# A nanobody against a DUF2591 protein: recognizing a mixed surface

A surface that mixes oily side chains with charges and backbone polar groups poses a chemical problem: a binder must cover the former without stranding the latter away from water. The target here, a DUF2591 domain-containing protein from Alcanivorax, offers such a site across several strands and loops.

Target sequence: MTKRIAIAELEGVALDWAVAEAEGLERIESQPPLIRHWLDQYGTPMSGTWCPTEDWSQCGPLMDEHLYRIDKPVNGDKCWAQTHDMKTIQGGPNRLIAACRAIVAAQNPSGFVDVPDELVEGE

Starting nanobody: QVQLVESGGGLVQSGDSLRLSCTASGRISDFEFVGWYRQAPGKRRELVADIFRDGSINYADSVKGRFTISRDNTKDTVYLQMNSLKPEDTAVYYCNAWDDETDEQYWGKGTQVTVSS

Predicted starting complex, target first:
Amino acid sequence: MTKRIAIAELEGVALDWAVAEAEGLERIESQPPLIRHWLDQYGTPMSGTWCPTEDWSQCGPLMDEHLYRIDKPVNGDKCWAQTHDMKTIQGGPNRLIAACRAIVAAQNPSGFVDVPDELVEGE
Amino acid sequence: QVQLVESGGGLVQSGDSLRLSCTASGRISDFEFVGWYRQAPGKRRELVADIFRDGSINYADSVKGRFTISRDNTKDTVYLQMNSLKPEDTAVYYCNAWDDETDEQYWGKGTQVTVSS
Repeated sequence: MTKRIAIAELEGVALDWAVAEAEGLERIESQPPLIRHWLDQYGTPMSGTWCPTEDWSQCGPLMDEHLYRIDKPVNGDKCWAQTHDMKTIQGGPNRLIAACRAIVAAQNPSGFVDVPDELVEGE
Repeated sequence: QVQLVESGGGLVQSGDSLRLSCTASGRISDFEFVGWYRQAPGKRRELVADIFRDGSINYADSVKGRFTISRDNTKDTVYLQMNSLKPEDTAVYYCNAWDDETDEQYWGKGTQVTVSS
């Protein structure tokens, strides 16, 4: 089952998941389900946990690939990110979250994603 | 529903100045940023300058020291003063704004700037 969530409100594990989906990563099939561990594009388990919303080393390459700019106004406490095609802008409380939201929004023009219930209610 | 209307473009010679205006049909202070992009034939659209609600300003490296962006909230207008124009500045200049509360991005139709050598 899934829950429809506005991309502007995605955070945490749900946002990490949405980025993995946008990047075409595959979940590892297991019982209990793994939430932060994924297969790469070759079907090999990725080392470590997937958390681009918290890990600059994971998010930095995504920023380079997808984003034209990321900025934070001098007197503001929010960040925003804009995609290369100039069509998508998203905000967030920090650069990692703004970037991740923009990447997801670029592939979801409705502004929403359907998130598995275990990622939302297991918070 | 907000419209952005650019004006002030034209044909000028290298070294000349132009001033572009962008007038919003709504309150320009409602946008998190308002600014200018440009697109030359065969090239990707690029940021020229923008100004945030809090007054902070960004410039593209290629225009720093030559272009100045300013805002007049009482006229709902943003200006781009373009000095020391070069043929490389030839492009269609677009006004752009983003309303962070509604998550809506607006673009004007653009104004042509042509700088002859």

Numbering runs sequentially along each chain, not by an antibody scheme. Every structure here is computed, and every verdict on binding is drawn from those models rather than from measurement.

Initially, the binder's Phe33 and Trp98 rest on the target's Trp80 and Ile89, while its framework residues Tyr37, Leu47 and Trp107 add contacts. Each round is compared with the current lead, at first the starting design.

## The rim of the interface

Round 1 makes the CDR3 swap D100L, which is predicted to diminish binding sharply. The binder's Asp100 has no steady partner, and the leucine variant cannot be placed reliably, so contacts do not explain the loss.

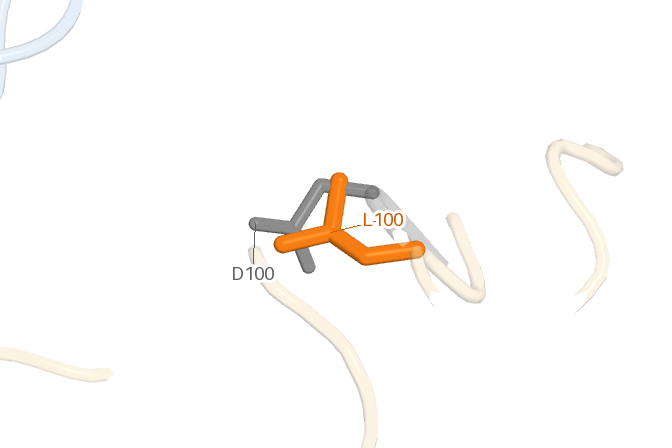
D100L laid onto the earlier pose, with the old side chain gray and the new one orange; target residues, blue in close-ups, are too distant to appear. Each close-up shows one of several predicted models, with close polar atoms joined by dashes; the text follows the consensus of the predictions, so the two can differ.

In round 2, N58G in CDR2 is predicted to be neutral. Glycine gives up the hydrogen bond from Asn58 to the target's Asp71, suggesting that this bond contributes little. The current lead stands.

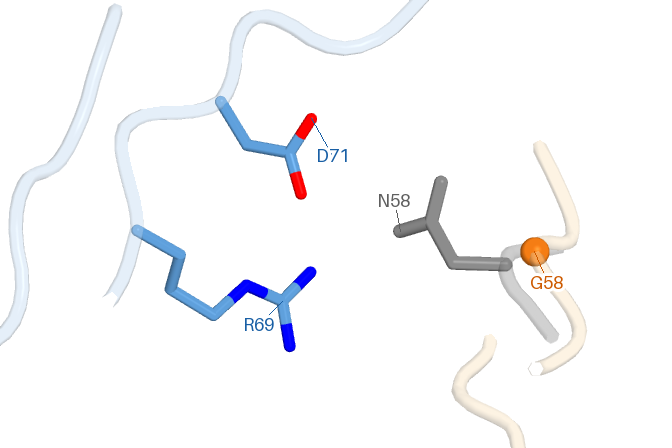
N58G beside the target's Arg69 and Asp71.

## The aromatic face and its neighbors

Round 3 combines D54S, W98F and Q105A, and the variant is predicted to bind worse. In the current lead, CDR2's Asp54 hydrogen-bonds to the backbone of the target's Asn75, and CDR3's Gln105 to that of Met86. Shortening both while shrinking Trp98 leaves no dependable pose, and no single swap can be blamed.

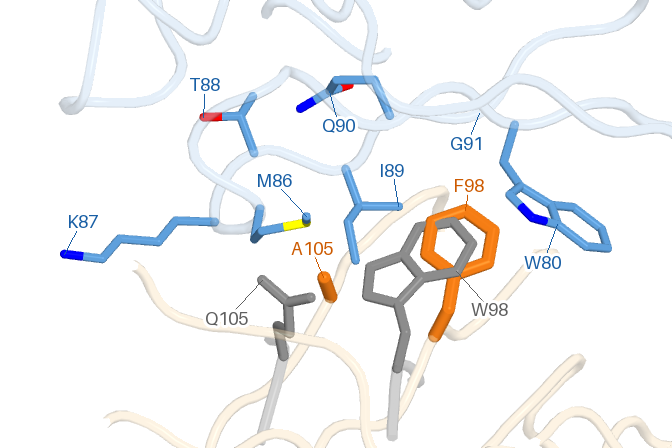
W98F and Q105A near the target's Trp80, Met86 and Ile89.

Round 4, with F52R, S56P and W98I, is computed to be unfavorable. CDR2's Phe52 lies against the target's Asp71, Pro73 and Trp80, while Ser56 only grazes Pro73 and Val74. Removing the rings at binder positions 52 and 98 may uncover Trp80, but the variant's placement is uncertain.

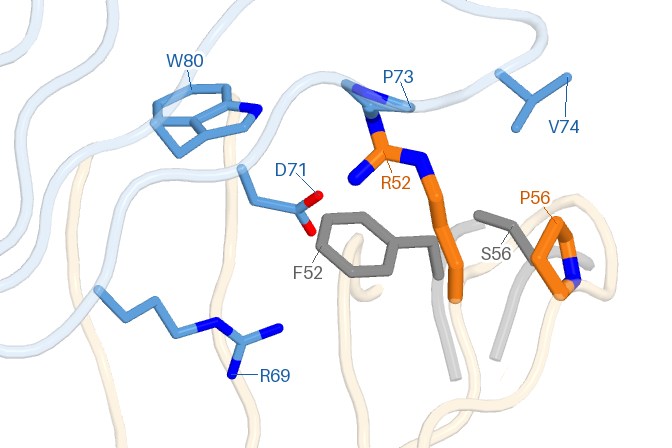
F52R and S56P near the target's Asp71, Pro73, Val74 and Trp80.

The CDR2 swap D50E, in round 5, is expected to reduce affinity. Asp50 forms a salt bridge with the target's Arg69. Glutamate keeps the charge yet yields no reliable model, so reach probably matters too.

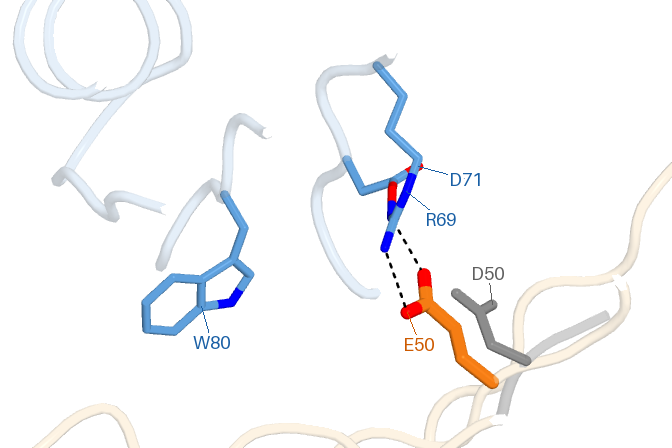
D50E beside the target's Arg69, Asp71 and Trp80.

Round 6 brings F33Y, S56P and N58P, together predicted to be deleterious. The set adds a hydroxyl to the CDR1 ring covering the target's Trp80 and Ile89, removes the bond to Asp71, and constrains CDR2 with prolines. Without a trustworthy pose, these effects cannot be separated. The starting design remains the current lead.

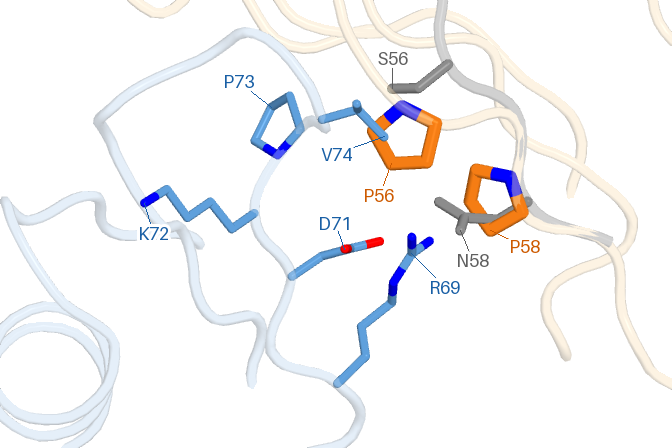
N58P and S56P laid onto the earlier pose, near the target's Arg69, Asp71, Pro73 and Val74.

## Polar contacts around the center

In round 7, the CDR3 swap D103N is predicted to boost binding and gives a new current lead. Asp103 hydrogen-bonds to the target's Gln90, whereas asparagine merely brushes Ile89 and Gln90. The contacts do not explain the gain, though a neutral amide may cost less to pull from water than a carboxylate.

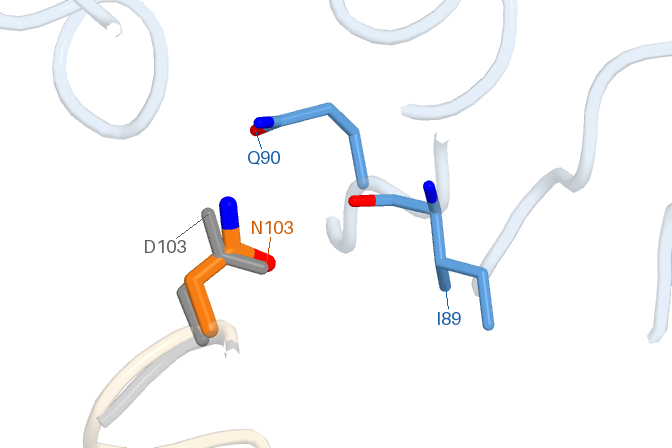
D103N next to the target's Ile89 and Gln90.

Round 8 joins F33Y, D50N and F52W and is predicted to bind far worse. It removes the charge paired with the target's Arg69 and enlarges both rings flanking Trp80. Lost attraction or crowding could be responsible, but no convincing complex emerges.

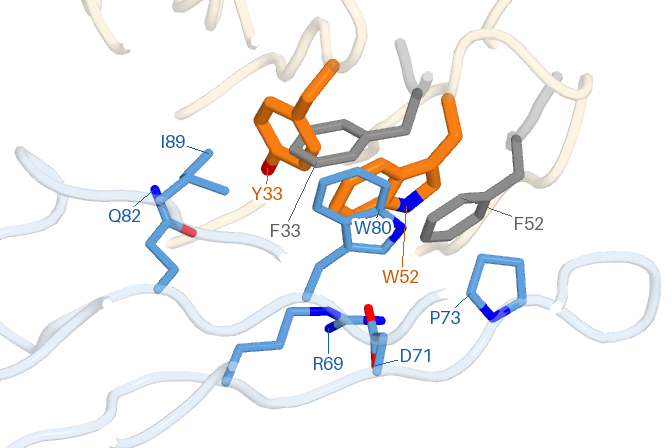
F52W and F33Y around the target's Pro73, Trp80 and Ile89.

Round 9 tries D100L on the current lead, where it is computed to be unfavorable. The binder's Asp100 now forms a salt bridge with the target's Lys78. Leucine cannot keep that pairing, and its own position is unresolved.

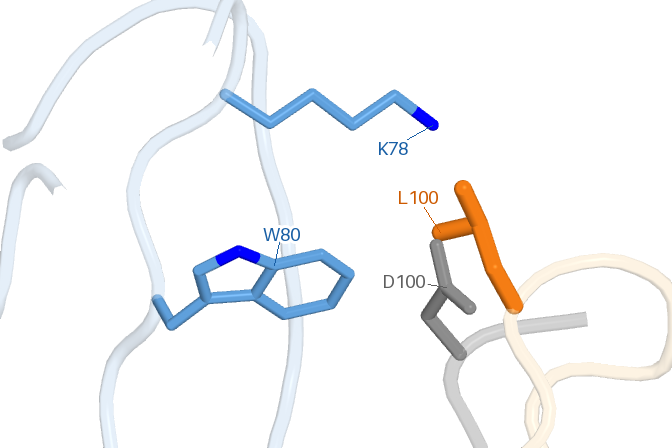
D100L near the target's Lys78 and Trp80.

S56I, in round 10, is predicted to diminish binding. The binder's Ser56 sits against the target's Val74, seemingly a good partner for isoleucine, yet the variant finds no clear pose. The branched side chain may fit this CDR2 position poorly.

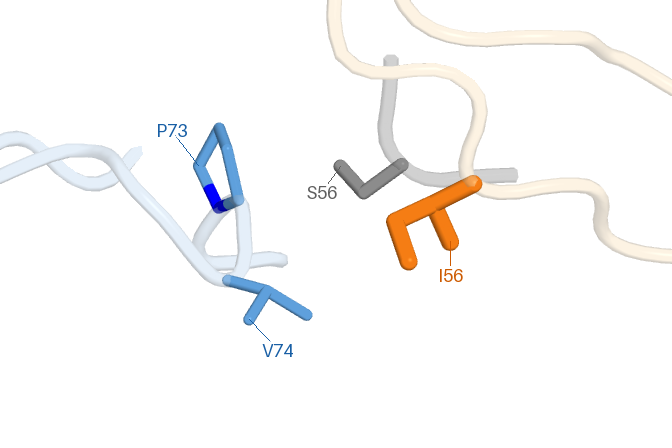
S56I beside the target's Pro73 and Val74.

Round 11 makes Q105N, which is expected to enhance affinity greatly and becomes part of the current lead. Gln105 hydrogen-bonds to the target's Gln82 and Met86 backbone. The shorter asparagine bonds to the Lys87 backbone instead, still touching Ile89.

The wider interface shifts too. The binder's Glu32 replaces Phe52 against the target's Pro73, and Leu47 loses its backbone bond to Tyr68 and its contact with Arg69. The binder's Arg45 settles against Lys87 despite their like charges. The gain may therefore reflect a better overall seating.

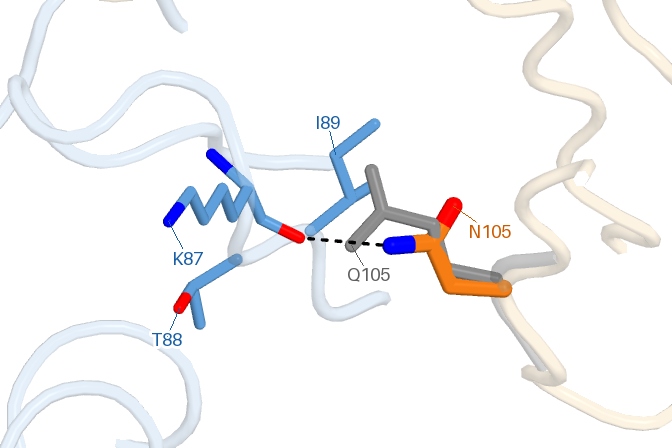
Q105N, with the old binder laid onto the new pose, by the target's Lys87, Thr88 and Ile89.

## CDR1 and CDR3 around Trp80

Round 12 returns to D100L, and the swap is predicted to be strongly deleterious. Asp100 now scarcely reaches the target's Lys78, while leucine nestles against Pro73, Lys78 and Trp80. The binder's Glu101 gains a backbone hydrogen bond to Lys78, and Asn103 gains contact with Gln90 but loses a bond to the Ala8 backbone. The added packing may come at the expense of the loop's fit.

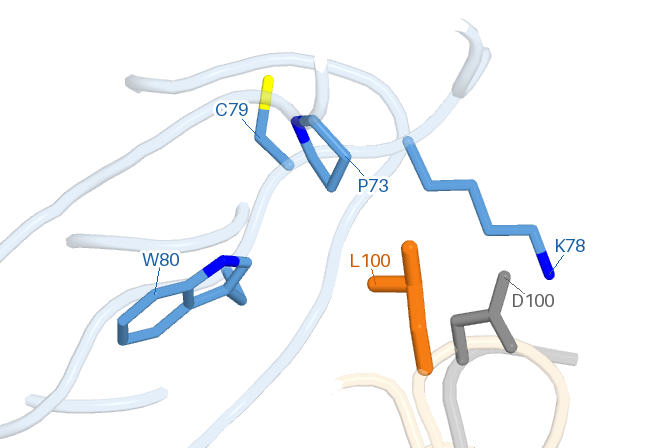
D100L against the target's Pro73, Lys78 and Trp80.

With F33V, round 13 is predicted to bind much worse. Phenylalanine spans the target's Trp80 and Ile89, whereas valine holds neither, presumably leaving a gap. The binder's Phe52 regains Pro73, but Arg45 leaves Lys87 and Asn103 loses its bond to Ala8.

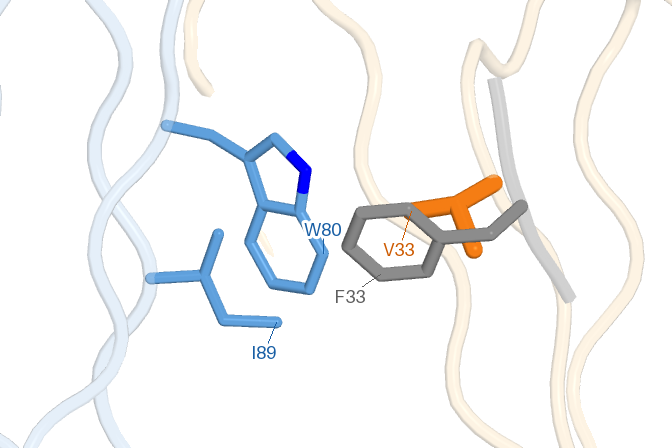
F33V facing the target's Trp80 and Ile89.

Round 14 combines W98F, D100L and E101D; the set is predicted to be beneficial and is carried forward. Phe98 keeps the target's Trp80 and Ile89 and trades Gly91 for Gln90. Leu100 lies against Pro73, Lys78 and Trp80. Asp101 makes a backbone hydrogen bond to Lys78, which Glu101 only skims in the previous lead, while Asn103 loses some packing against Ala8.

Leucine alone is unfavorable in each earlier model, so context matters. Perhaps the smaller neighbors let the loop accommodate it, though neither swap is tested singly.

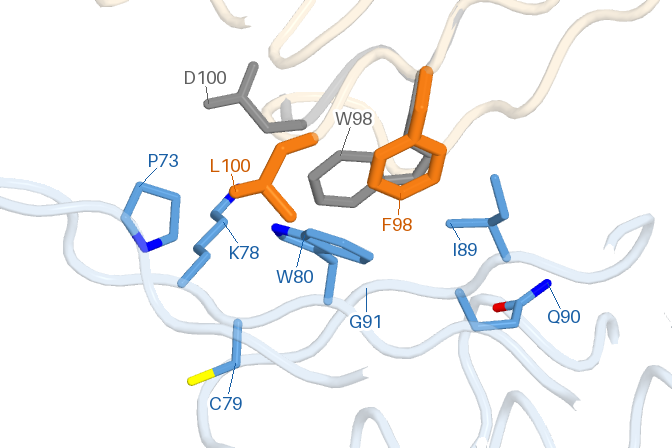
W98F and D100L among the target's Pro73, Lys78, Trp80, Ile89 and Gln90.

The reversal N103D, in round 15, is expected to reduce affinity. Asn103 hydrogen-bonds to the target's Gln90 and the backbones of Ala8 and Gly91, and aspartate keeps only the Gly91 bond. The backbone bond to Lys78 also passes from the binder's Asp101 to Leu100. An amide both donates and accepts hydrogen bonds, which probably suits this niche better, consistent with round 7.

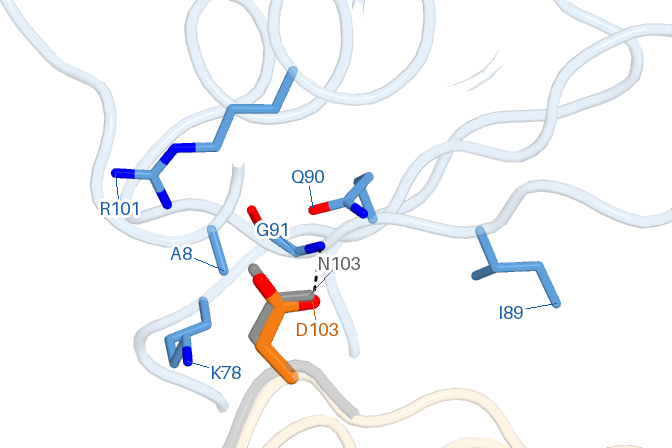
N103D near the target's Ala8, Gln90, Gly91 and Arg101.

In round 16, L100S is computed to be unfavorable. Serine gives up leucine's packing on the target's Pro73 and Trp80 and hardly meets Lys78, and the binder's Asp101 loses its backbone bond. In this version of CDR3, leucine appears to contribute.

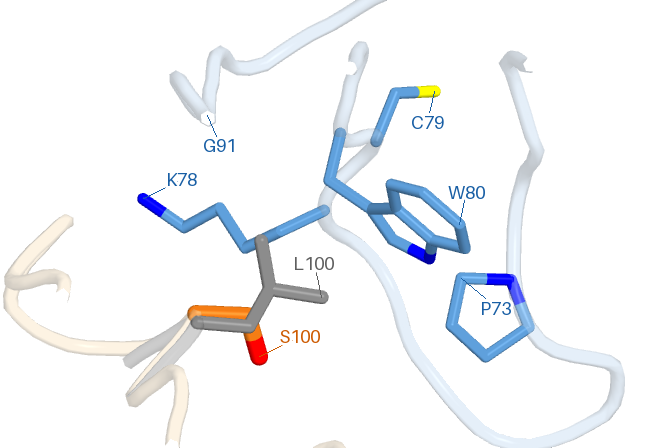
L100S facing the target's Pro73, Lys78 and Trp80.

Round 17 makes the CDR1 swap E32I, predicted to leave binding essentially unchanged. Both side chains lean on the target's Pro73, so this contact seems indifferent to charge. Glu32 stays.

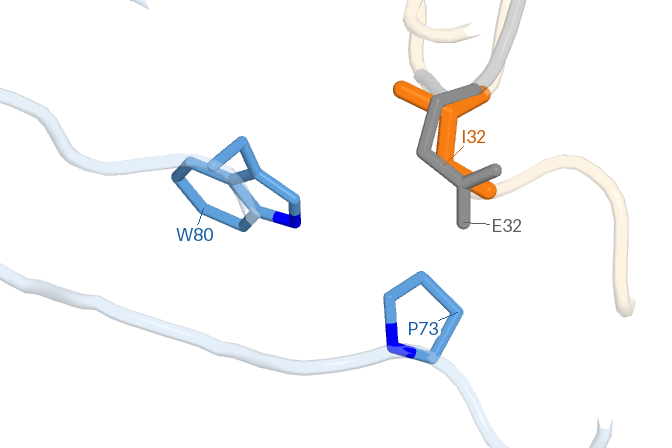
E32I beside the target's Pro73 and Trp80.

## The interface as a whole

The best design comes from round 14 and carries W98F, D100L, E101D, D103N and Q105N, all in CDR3. It is predicted to bind far better than the start, with a confidently modelled interface.

Final nanobody: QVQLVESGGGLVQSGDSLRLSCTASGRISDFEFVGWYRQAPGKRRELVADIFRDGSINYADSVKGRFTISRDNTKDTVYLQMNSLKPEDTAVYYCNAFDLDTNENYWGKGTQVTVSS

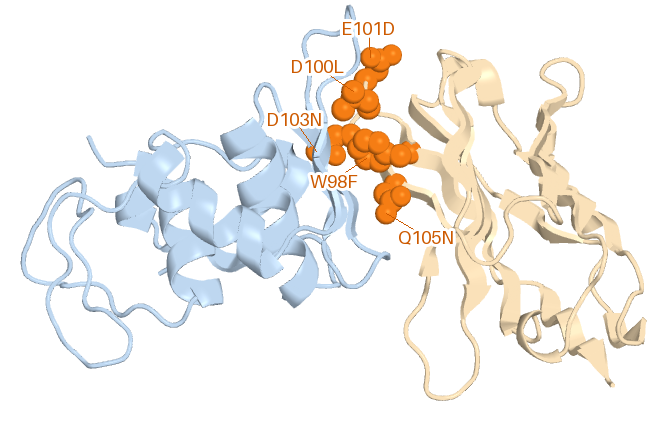
The final complex, with the target pale blue, the binder pale orange and the changed side chains as orange spheres.

The predictions favor aromatic cover for the target's Trp80 and Ile89, supplied by the binder's Phe33 and Phe98, with Phe52 also on Trp80. They favor a short acid, Asp50, opposite the target's Arg69. Short neutral amides suit the target's exposed backbone: Asn103 at Ala8 and Gly91, and Asn105 at Lys87. The framework residues Tyr37, Arg44, Arg45 and Trp107 complete the contact, chiefly along the target's Gln82 to Lys87.

Leucine at binder position 100 is favored over the target's Pro73, Lys78 and Trp80, but only in the company of Phe98 and Asp101. Positions 32 and 58 appear tolerant of the swaps tried. The models argue against shrinking Phe33 to valine, lengthening Asp50, placing isoleucine at 56 or an acid at 103, and adding hydrophobic contact without regard to the surrounding loop.